Substitutions in a minibinder against a Hyphomicrobiales toxin

Target, a toxin from Hyphomicrobiales (possibly one domain of it): MSFRLTPAADDDVLAIYAHSKSTFGVRQAERYYQELVACFSVLADQPRMARQRLEFDPPFRAHFHASHVIAYIEAGQDILILRVFHAHQDWPNLM

Starting minibinder: SRRNRERARELLEEFEELVEEEGLSERLRNALRKAIEVLRRALRGEMTKEELIAAVDELMEEFQRAAEREGSQVANNAGIDLQYAAYKYFQ

A model of the two together, with the target as the first chain:
């Protein structure tokens, strides 16, 4: 019922925050960060809501939130957030 | 590649079945109709890589809106499926 982020996912979230702050200001960046973290909690509570992407080895799950694609796996009783891509990134070829 | 074209053809068939299902919102149904046409054009050889990516990126906003506004996991999964197929198509 919890989530953890890989180092790469931590870097992705930091980059998202930095971009949002630069573009829209600190208040919007903080709001979006809180929304993103809440989304991770929702995914942790219902880890199978996103379809498993069997095209990859190992498979992972992908979920849209706003302008981002969250890639994650089930890891024991938790989920592990692998990456957080911008929706227009070439994430299918980055994984 | 031939494998990625086959994957896109399979997705087209899935979307053609999905678009006919009862209970879909018109927002999701319209997004699926557009995705079907984009996939058909790509499979007919009528799109460059840049055209396909641009069309799909635009459609992704429609799928995202359907997923968020309606709480639709079907829309969320379909949008990701389309994006995967499009971004892999010319690989």
């Amino acid at each position: 019922m919890s989530f953890r982020l890989t180092p790469a996912a931590d870097d992705d979230v930091l980059a998202i925050y930095a971009h949002s702050k630069s573009t829209f200001g600190v208040r919007q960046a903080e709001r979006y960060y809180q929304e993103l973290v809440a989304c991770f909690s929702v995914l942790a509570d219902q880890p199978r809501m996103a379809r498993q992407r069997l095209e990859f080895d190992p498979p992972f799950r992908a979920h849209f939130h706003a302008s981002h694609v969250i890639a994650y796996i089930e890891a024991g009783q938790d989920i592990l957030i692998l990456r957080v891509f911008h929706a227009h990134q070439d994430w299918p070829n980055l994984m | 590649s031939r494998r990625n074209r086959e994957r896109a053809r399979e997705l087209l068939e899935e979307f053609e079945e999905l678009v006919e299902e009862e209970g879909l919102s018109e927002r999701l149904r319209n997004a699926l109709r557009k995705a079907i046409e984009v996939l058909r054009r790509a499979l007919r050889g009528e799109m460059t890589k840049e055209e396909l990516i641009a069309a799909v990126d635009e459609l992704m906003e429609e799928f995202q809106r359907a997923a968020e506004r309606e709480g639709s996991q079907v829309a969320n999964n379909a949008g990701i499926d389309l994006q995967y197929a499009a971004y892999k198509y010319f690989q």

All structures here, and all verdicts on whether binding rises, falls or holds, come from computation rather than measurement.

1. The first variant combines p.Ile80Leu and p.Asp81Asn, and is expected to be a far weaker binder than the starting design. Binder Ile80, on helix 4, sits against target Arg53, Ala62, Phe64, Val69 and Trp91, while its neighbor Asp81 forms salt bridges with target Arg51 and Arg53. The variant cannot be placed reliably on the toxin. Altered branching, lost charge or both could be responsible.

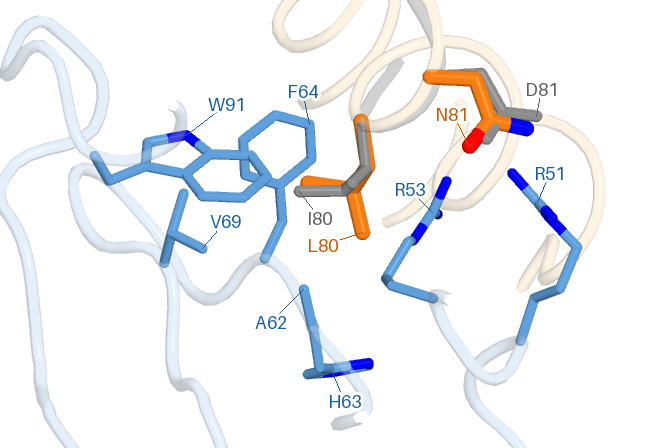
p.Ile80Leu and p.Asp81Asn laid onto the earlier pose near target Arg51, Arg53, Phe64 and Trp91, with old side chains gray, new ones orange and target residues blue. Dashes in these pictures mark polar contacts in a single prediction; only those that persist from model to model count as bonds in the text.

2. Together, p.Gln64Ile and p.Asn77Glu are predicted to boost binding greatly. On helix 3, Ile64 trades glutamine's hydrogen bond to the target Ala66 backbone for nonpolar contact with that residue, and still touches target Phe64. On helix 4, Glu77 keeps asparagine's hydrogen bonds and adds salt bridges to target Arg51 and Arg53. Both suit their surroundings, so neither gets sole credit. This becomes the working design.

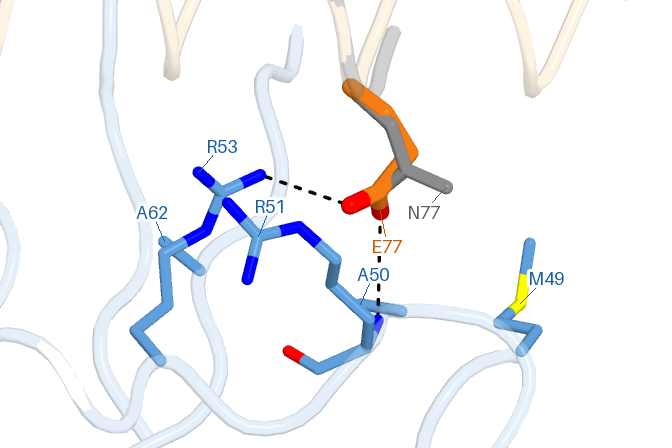
p.Asn77Glu with target Ala50, Arg51 and Arg53.

3. With p.Lys88Arg, the modelled interaction gets weaker. Binder Lys88, late in helix 4, lies against target Pro92 and Asn93 and hydrogen-bonds to both. Arginine keeps the charge but loses the bond to the Pro92 backbone and the packing against Asn93, which may explain the drop in this setting. Lysine stays.

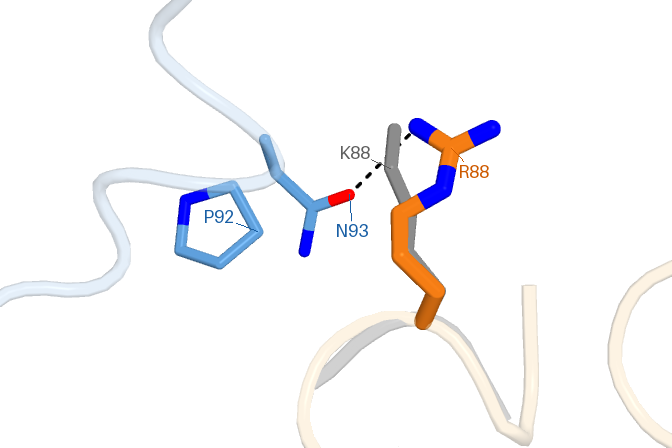
p.Lys88Arg beside target Pro92 and Asn93.

4. Predicted binding is essentially unchanged by p.Met60Ile. Either side chain on helix 3 covers target Phe64, and isoleucine also reaches target Ala87, while a few contacts elsewhere lapse. The site seems to accept either hydrophobic shape. The working design keeps methionine.

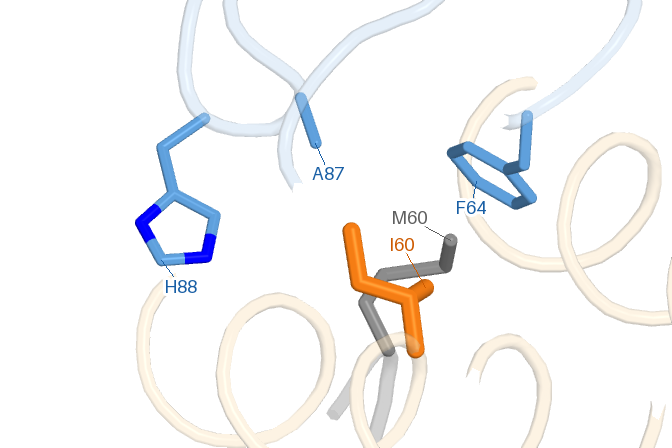
p.Met60Ile near target Phe64, Ala87 and His88.

5. The variant with p.Asp57His, p.Glu61His, p.Asn76Phe and p.Lys88Thr is a poorer predicted binder. On helix 3, His57 loses aspartate's contact with target His88, which position 61 only grazes before and after. On helix 4, Phe76 exchanges a hydrogen bond to the target Phe64 backbone for packing among target Ala62, Phe64, Val69 and Trp91, and Thr88 lets go of target Pro92 and Asn93. The binder shifts, and its Met60 and Ile64 leave target Phe64. The new aromatic packing apparently fails to offset these losses, and all four substitutions are dropped.

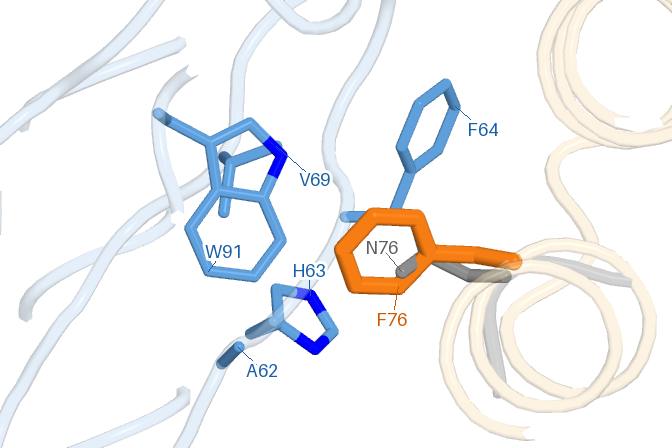
p.Asn76Phe, with the old binder laid onto the new pose, among target Ala62, Phe64, Val69 and Trp91.

6. Combining p.Asn76Ser, p.Glu77Asp, p.Asp81Leu and p.Gln83Arg on helix 4 is predicted to diminish binding sharply. Ser76 retains the bond to the target Phe64 backbone, but the shorter Asp77 hardly reaches the target, and Leu81 offers target Arg53 and Phe56 only nonpolar contact. Both positions thus lose their salt bridges to target Arg51 and Arg53, a plausible cost even though binder Glu14 now pairs with those arginines. Arg83 gains bonds to the backbone of target His88 and Gln89 but gives up the one to Trp91. The causes cannot be separated, and nothing is kept.

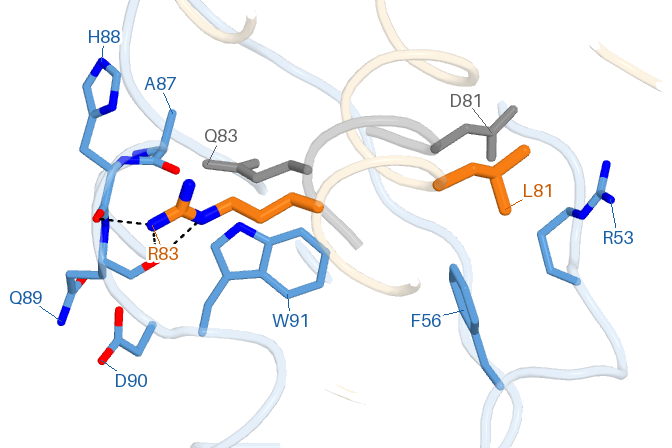
p.Gln83Arg and p.Asp81Leu with target Arg53, Phe56, Ala87, His88, Gln89 and Trp91.

7. On its own, p.Asn76Leu gives a much poorer predicted binder. Binder Asn76 rests on the target strand carrying His63 and Phe64 and hydrogen-bonds to its backbone. Leucine is similar in size but has no polar group, and no dependable binding pose emerges. Exposed backbone here probably favors a polar partner, so asparagine remains.

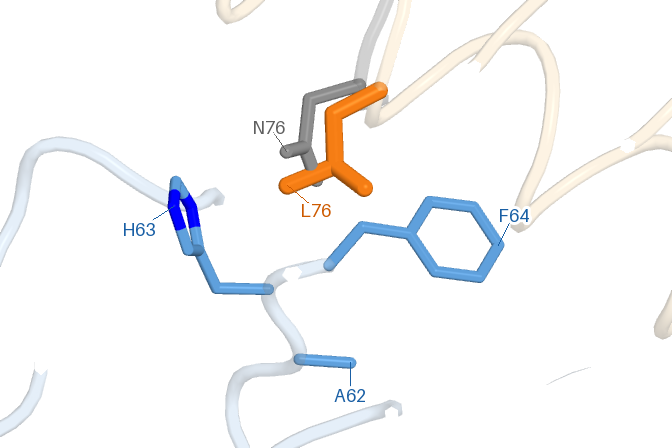
p.Asn76Leu laid onto the earlier pose beside target Ala62, His63 and Phe64.

8. The modelled interaction gets far weaker with p.Ile80Phe. Binder Ile80 is surrounded by target Arg53, Ala62, Phe64 and Trp91, and with phenylalanine the binder's placement becomes uncertain. Since the leucine-bearing variant 1 also fares badly, the site may depend on isoleucine's particular shape as well as its hydrophobicity. Ile80 is retained.

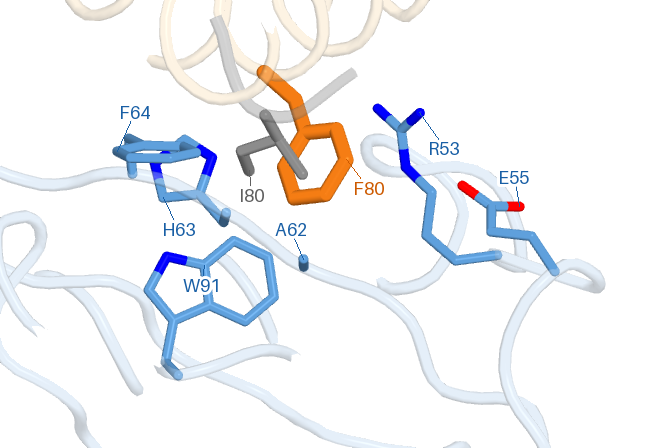
p.Ile80Phe among target Arg53, Ala62, Phe64 and Trp91.

9. The p.Val74Ala variant is expected to be a stronger binder. Neither residue at this helix 4 position touches the target consistently, so the contacts do not explain the gain. Alanine favors helices more than valine does and might steady the main binding helix. Ala74 joins the working design.

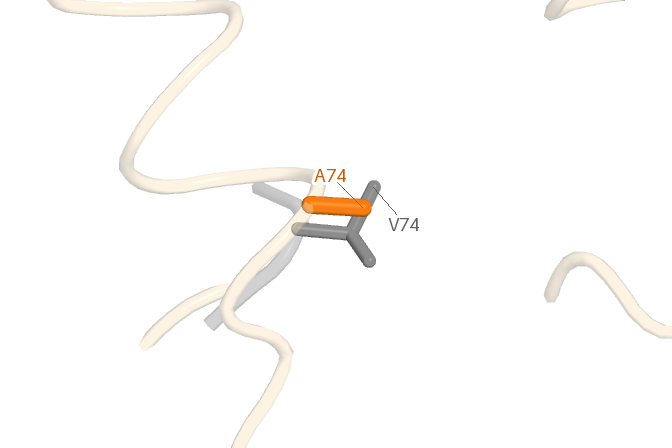
p.Val74Ala, with no target residue close enough to draw.

10. Next, p.Tyr84Ile is predicted to boost binding. Binder Tyr84 lies against target Glu55 and Phe56, whereas isoleucine keeps Phe56 and engages target Arg53 and Trp91, which also flank binder Ile80. A compact branched side chain seems to extend that hydrophobic patch better than the long phenol. Ile84 is carried forward.

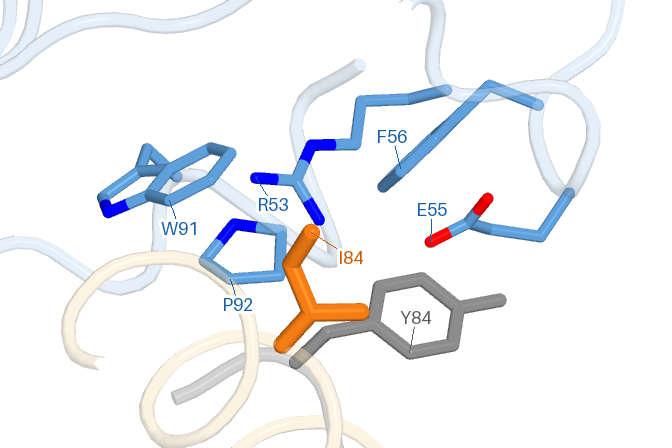
p.Tyr84Ile with target Arg53, Glu55, Phe56 and Trp91.

11. Introducing p.Ala55Glu leaves predicted binding about level. This helix 3 position has no lasting target contact with either side chain, so the added charge finds no partner on the toxin. The working design keeps alanine.

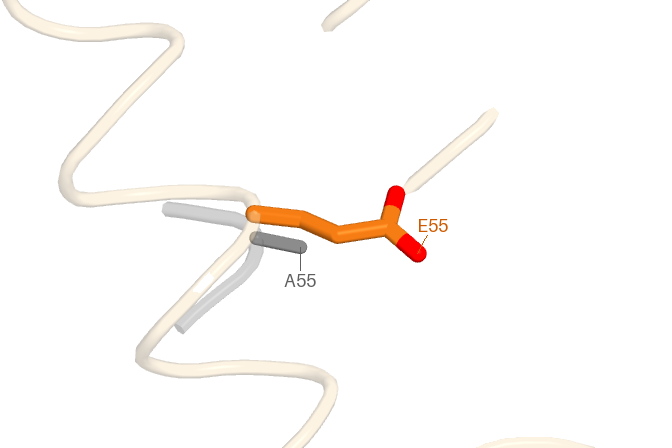
p.Ala55Glu, with no target residue within drawing range.

12. With p.Gln91Asn, the modelled interaction is about as strong as before. The binder's last residue, Gln91, leans on target Asn93, and the shorter asparagine loses that contact. Some polar contacts elsewhere also lapse, including the salt bridge from binder Glu77 to target Arg51, at no evident cost. The substitution is not adopted.

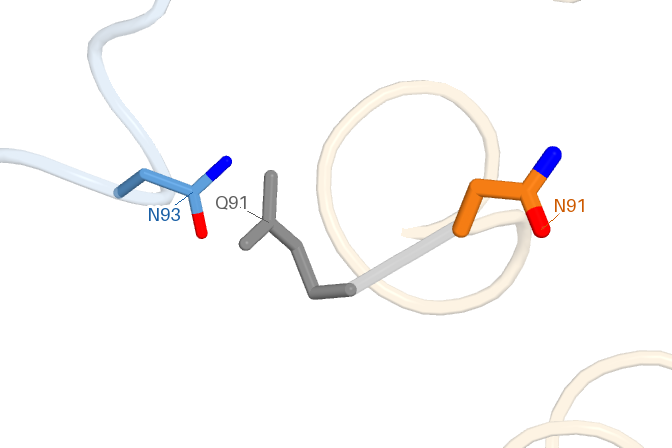
p.Gln91Asn near target Asn93.

13. At the same position, p.Gln91His makes little difference to predicted binding. Histidine also fails to hold target Asn93, which suggests that this terminal contact contributes little. Glutamine stays.

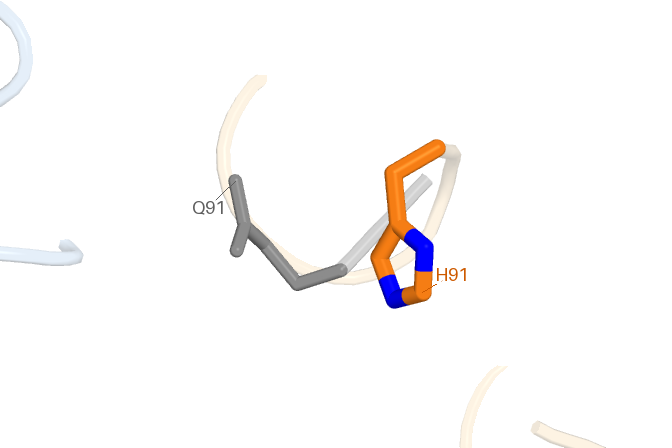
p.Gln91His, with the old binder laid onto the new pose and no target residue near enough to show.

14. The charge reversal p.Arg7Glu yields a comparable predicted binder. Arg7, on binder helix 1, only brushes target Glu55, and glutamate makes no persistent contact. The opposite charges are probably too loosely associated to matter, and the working design is unchanged.

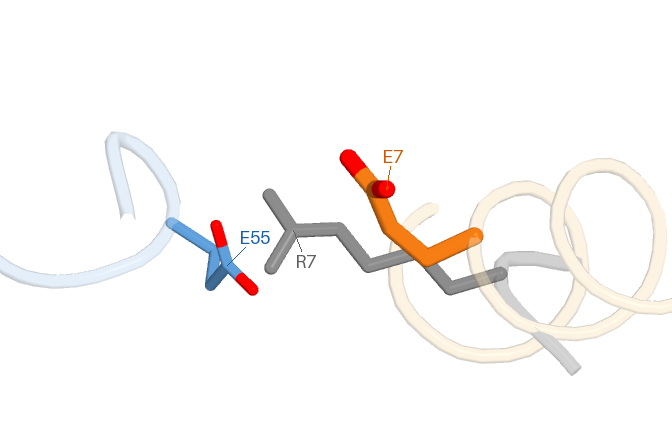
p.Arg7Glu and target Glu55.

15. A variant carrying p.Leu28Val, p.Ala31Ile, p.Met60Ile and p.Lys88Arg is a better predicted binder. Positions 28 and 31, on helix 2, stay clear of the target, so any effect is presumably through the binder's own packing. Ile60 covers target Phe64 as methionine does. Arg88 keeps lysine's contacts with target Phe56 and Pro92 but bonds to the backbone of target Glu55 instead of Pro92, an arrangement absent in variant 3. Binder Glu61 also gains contact with target His88. No single substitution can be credited, and all four enter the working design.

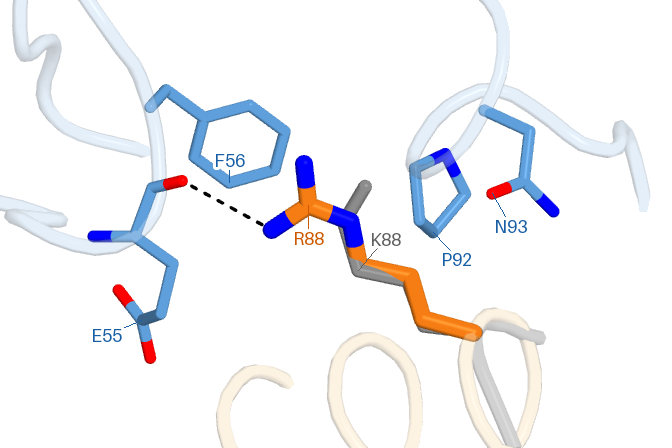
p.Lys88Arg with target Glu55, Phe56, Pro92 and Asn93.

16. Predicted binding holds roughly steady with p.Glu77Ser. Serine gives up glutamate's salt bridges to target Arg51 and Arg53 and its packing on Ala50 and Arg51, making just a hydrogen bond to Arg53. The charge at binder position 77 therefore looks dispensable here, perhaps because binder Asp81 still pairs with both arginines. Glu77 is kept.

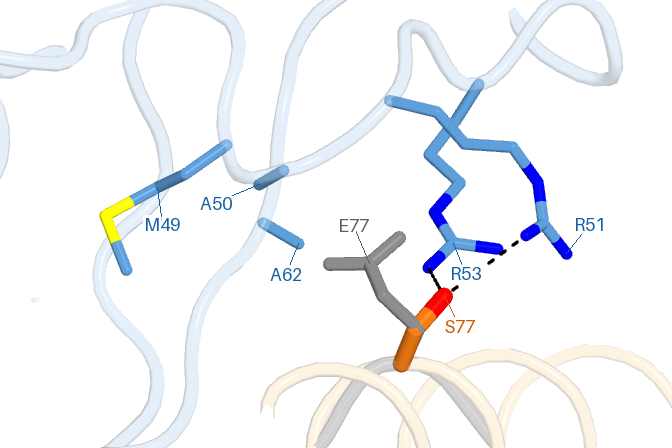
p.Glu77Ser near target Ala50, Arg51 and Arg53.

17. The reversion p.Arg88Lys neither boosts nor diminishes predicted binding appreciably. Lysine still lies on target Phe56 and Pro92, and its hydrogen bond returns from the backbone of target Glu55 to that of Pro92. Arginine is thus unlikely to explain the gain in variant 15 by itself, though it stays in the working design.

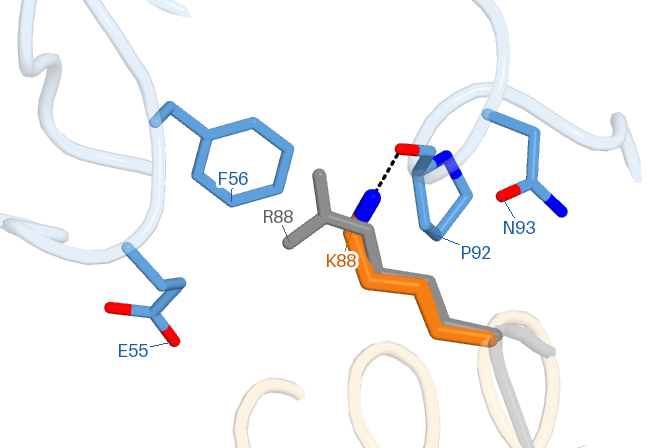
p.Arg88Lys beside target Glu55, Phe56, Pro92 and Asn93.

The best design overall is variant 15, a far better predicted binder than the start, with a confidently modelled interface. It carries p.Leu28Val, p.Ala31Ile, p.Met60Ile, p.Gln64Ile, p.Val74Ala, p.Asn77Glu, p.Tyr84Ile and p.Lys88Arg.

Final sequence: SRRNRERARELLEEFEELVEEEGLSERVRNILRKAIEVLRRALRGEMTKEELIAAVDELIEEFIRAAEREGSQAANEAGIDLQIAAYRYFQ

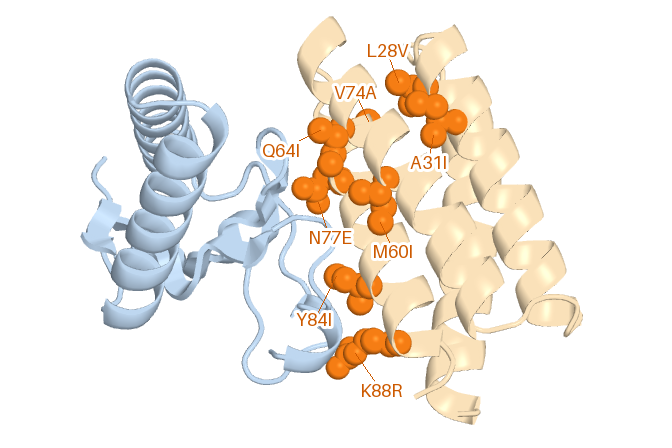
The whole final complex, with the target pale blue, the binder pale orange and side chains that differ from the start as orange spheres.

Against this toxin, the predictions favor a binder whose helix 4 presents compact hydrophobic side chains: Ile80 among target Arg53, Ala62, Phe64 and Trp91, and Ile84 against Phe56 and Trp91. Helix 3 adds nonpolar cover for target Phe64, with methionine or isoleucine at 60 and isoleucine at 64, the latter tested only alongside Glu77.

Around that core, they favor Asn76 bonding to the target backbone and an acidic residue at 81 facing target Arg51 and Arg53, although Asp81 is never changed alone. Binder position 77 accepts glutamate or serine, and 88 takes lysine or, depending on context, arginine. Binder Glu68, Gln73, Gln83 and Tyr87 supply further contacts whose individual worth is untested. Alanine is preferred to valine at 74, while the substitutions tried at 7, 55 and 91 matter little. The changes to avoid, by these predictions, are phenylalanine at 80, leucine at 76 and, more tentatively, combinations that remove the charge at 81 or the long basic side chain at 88.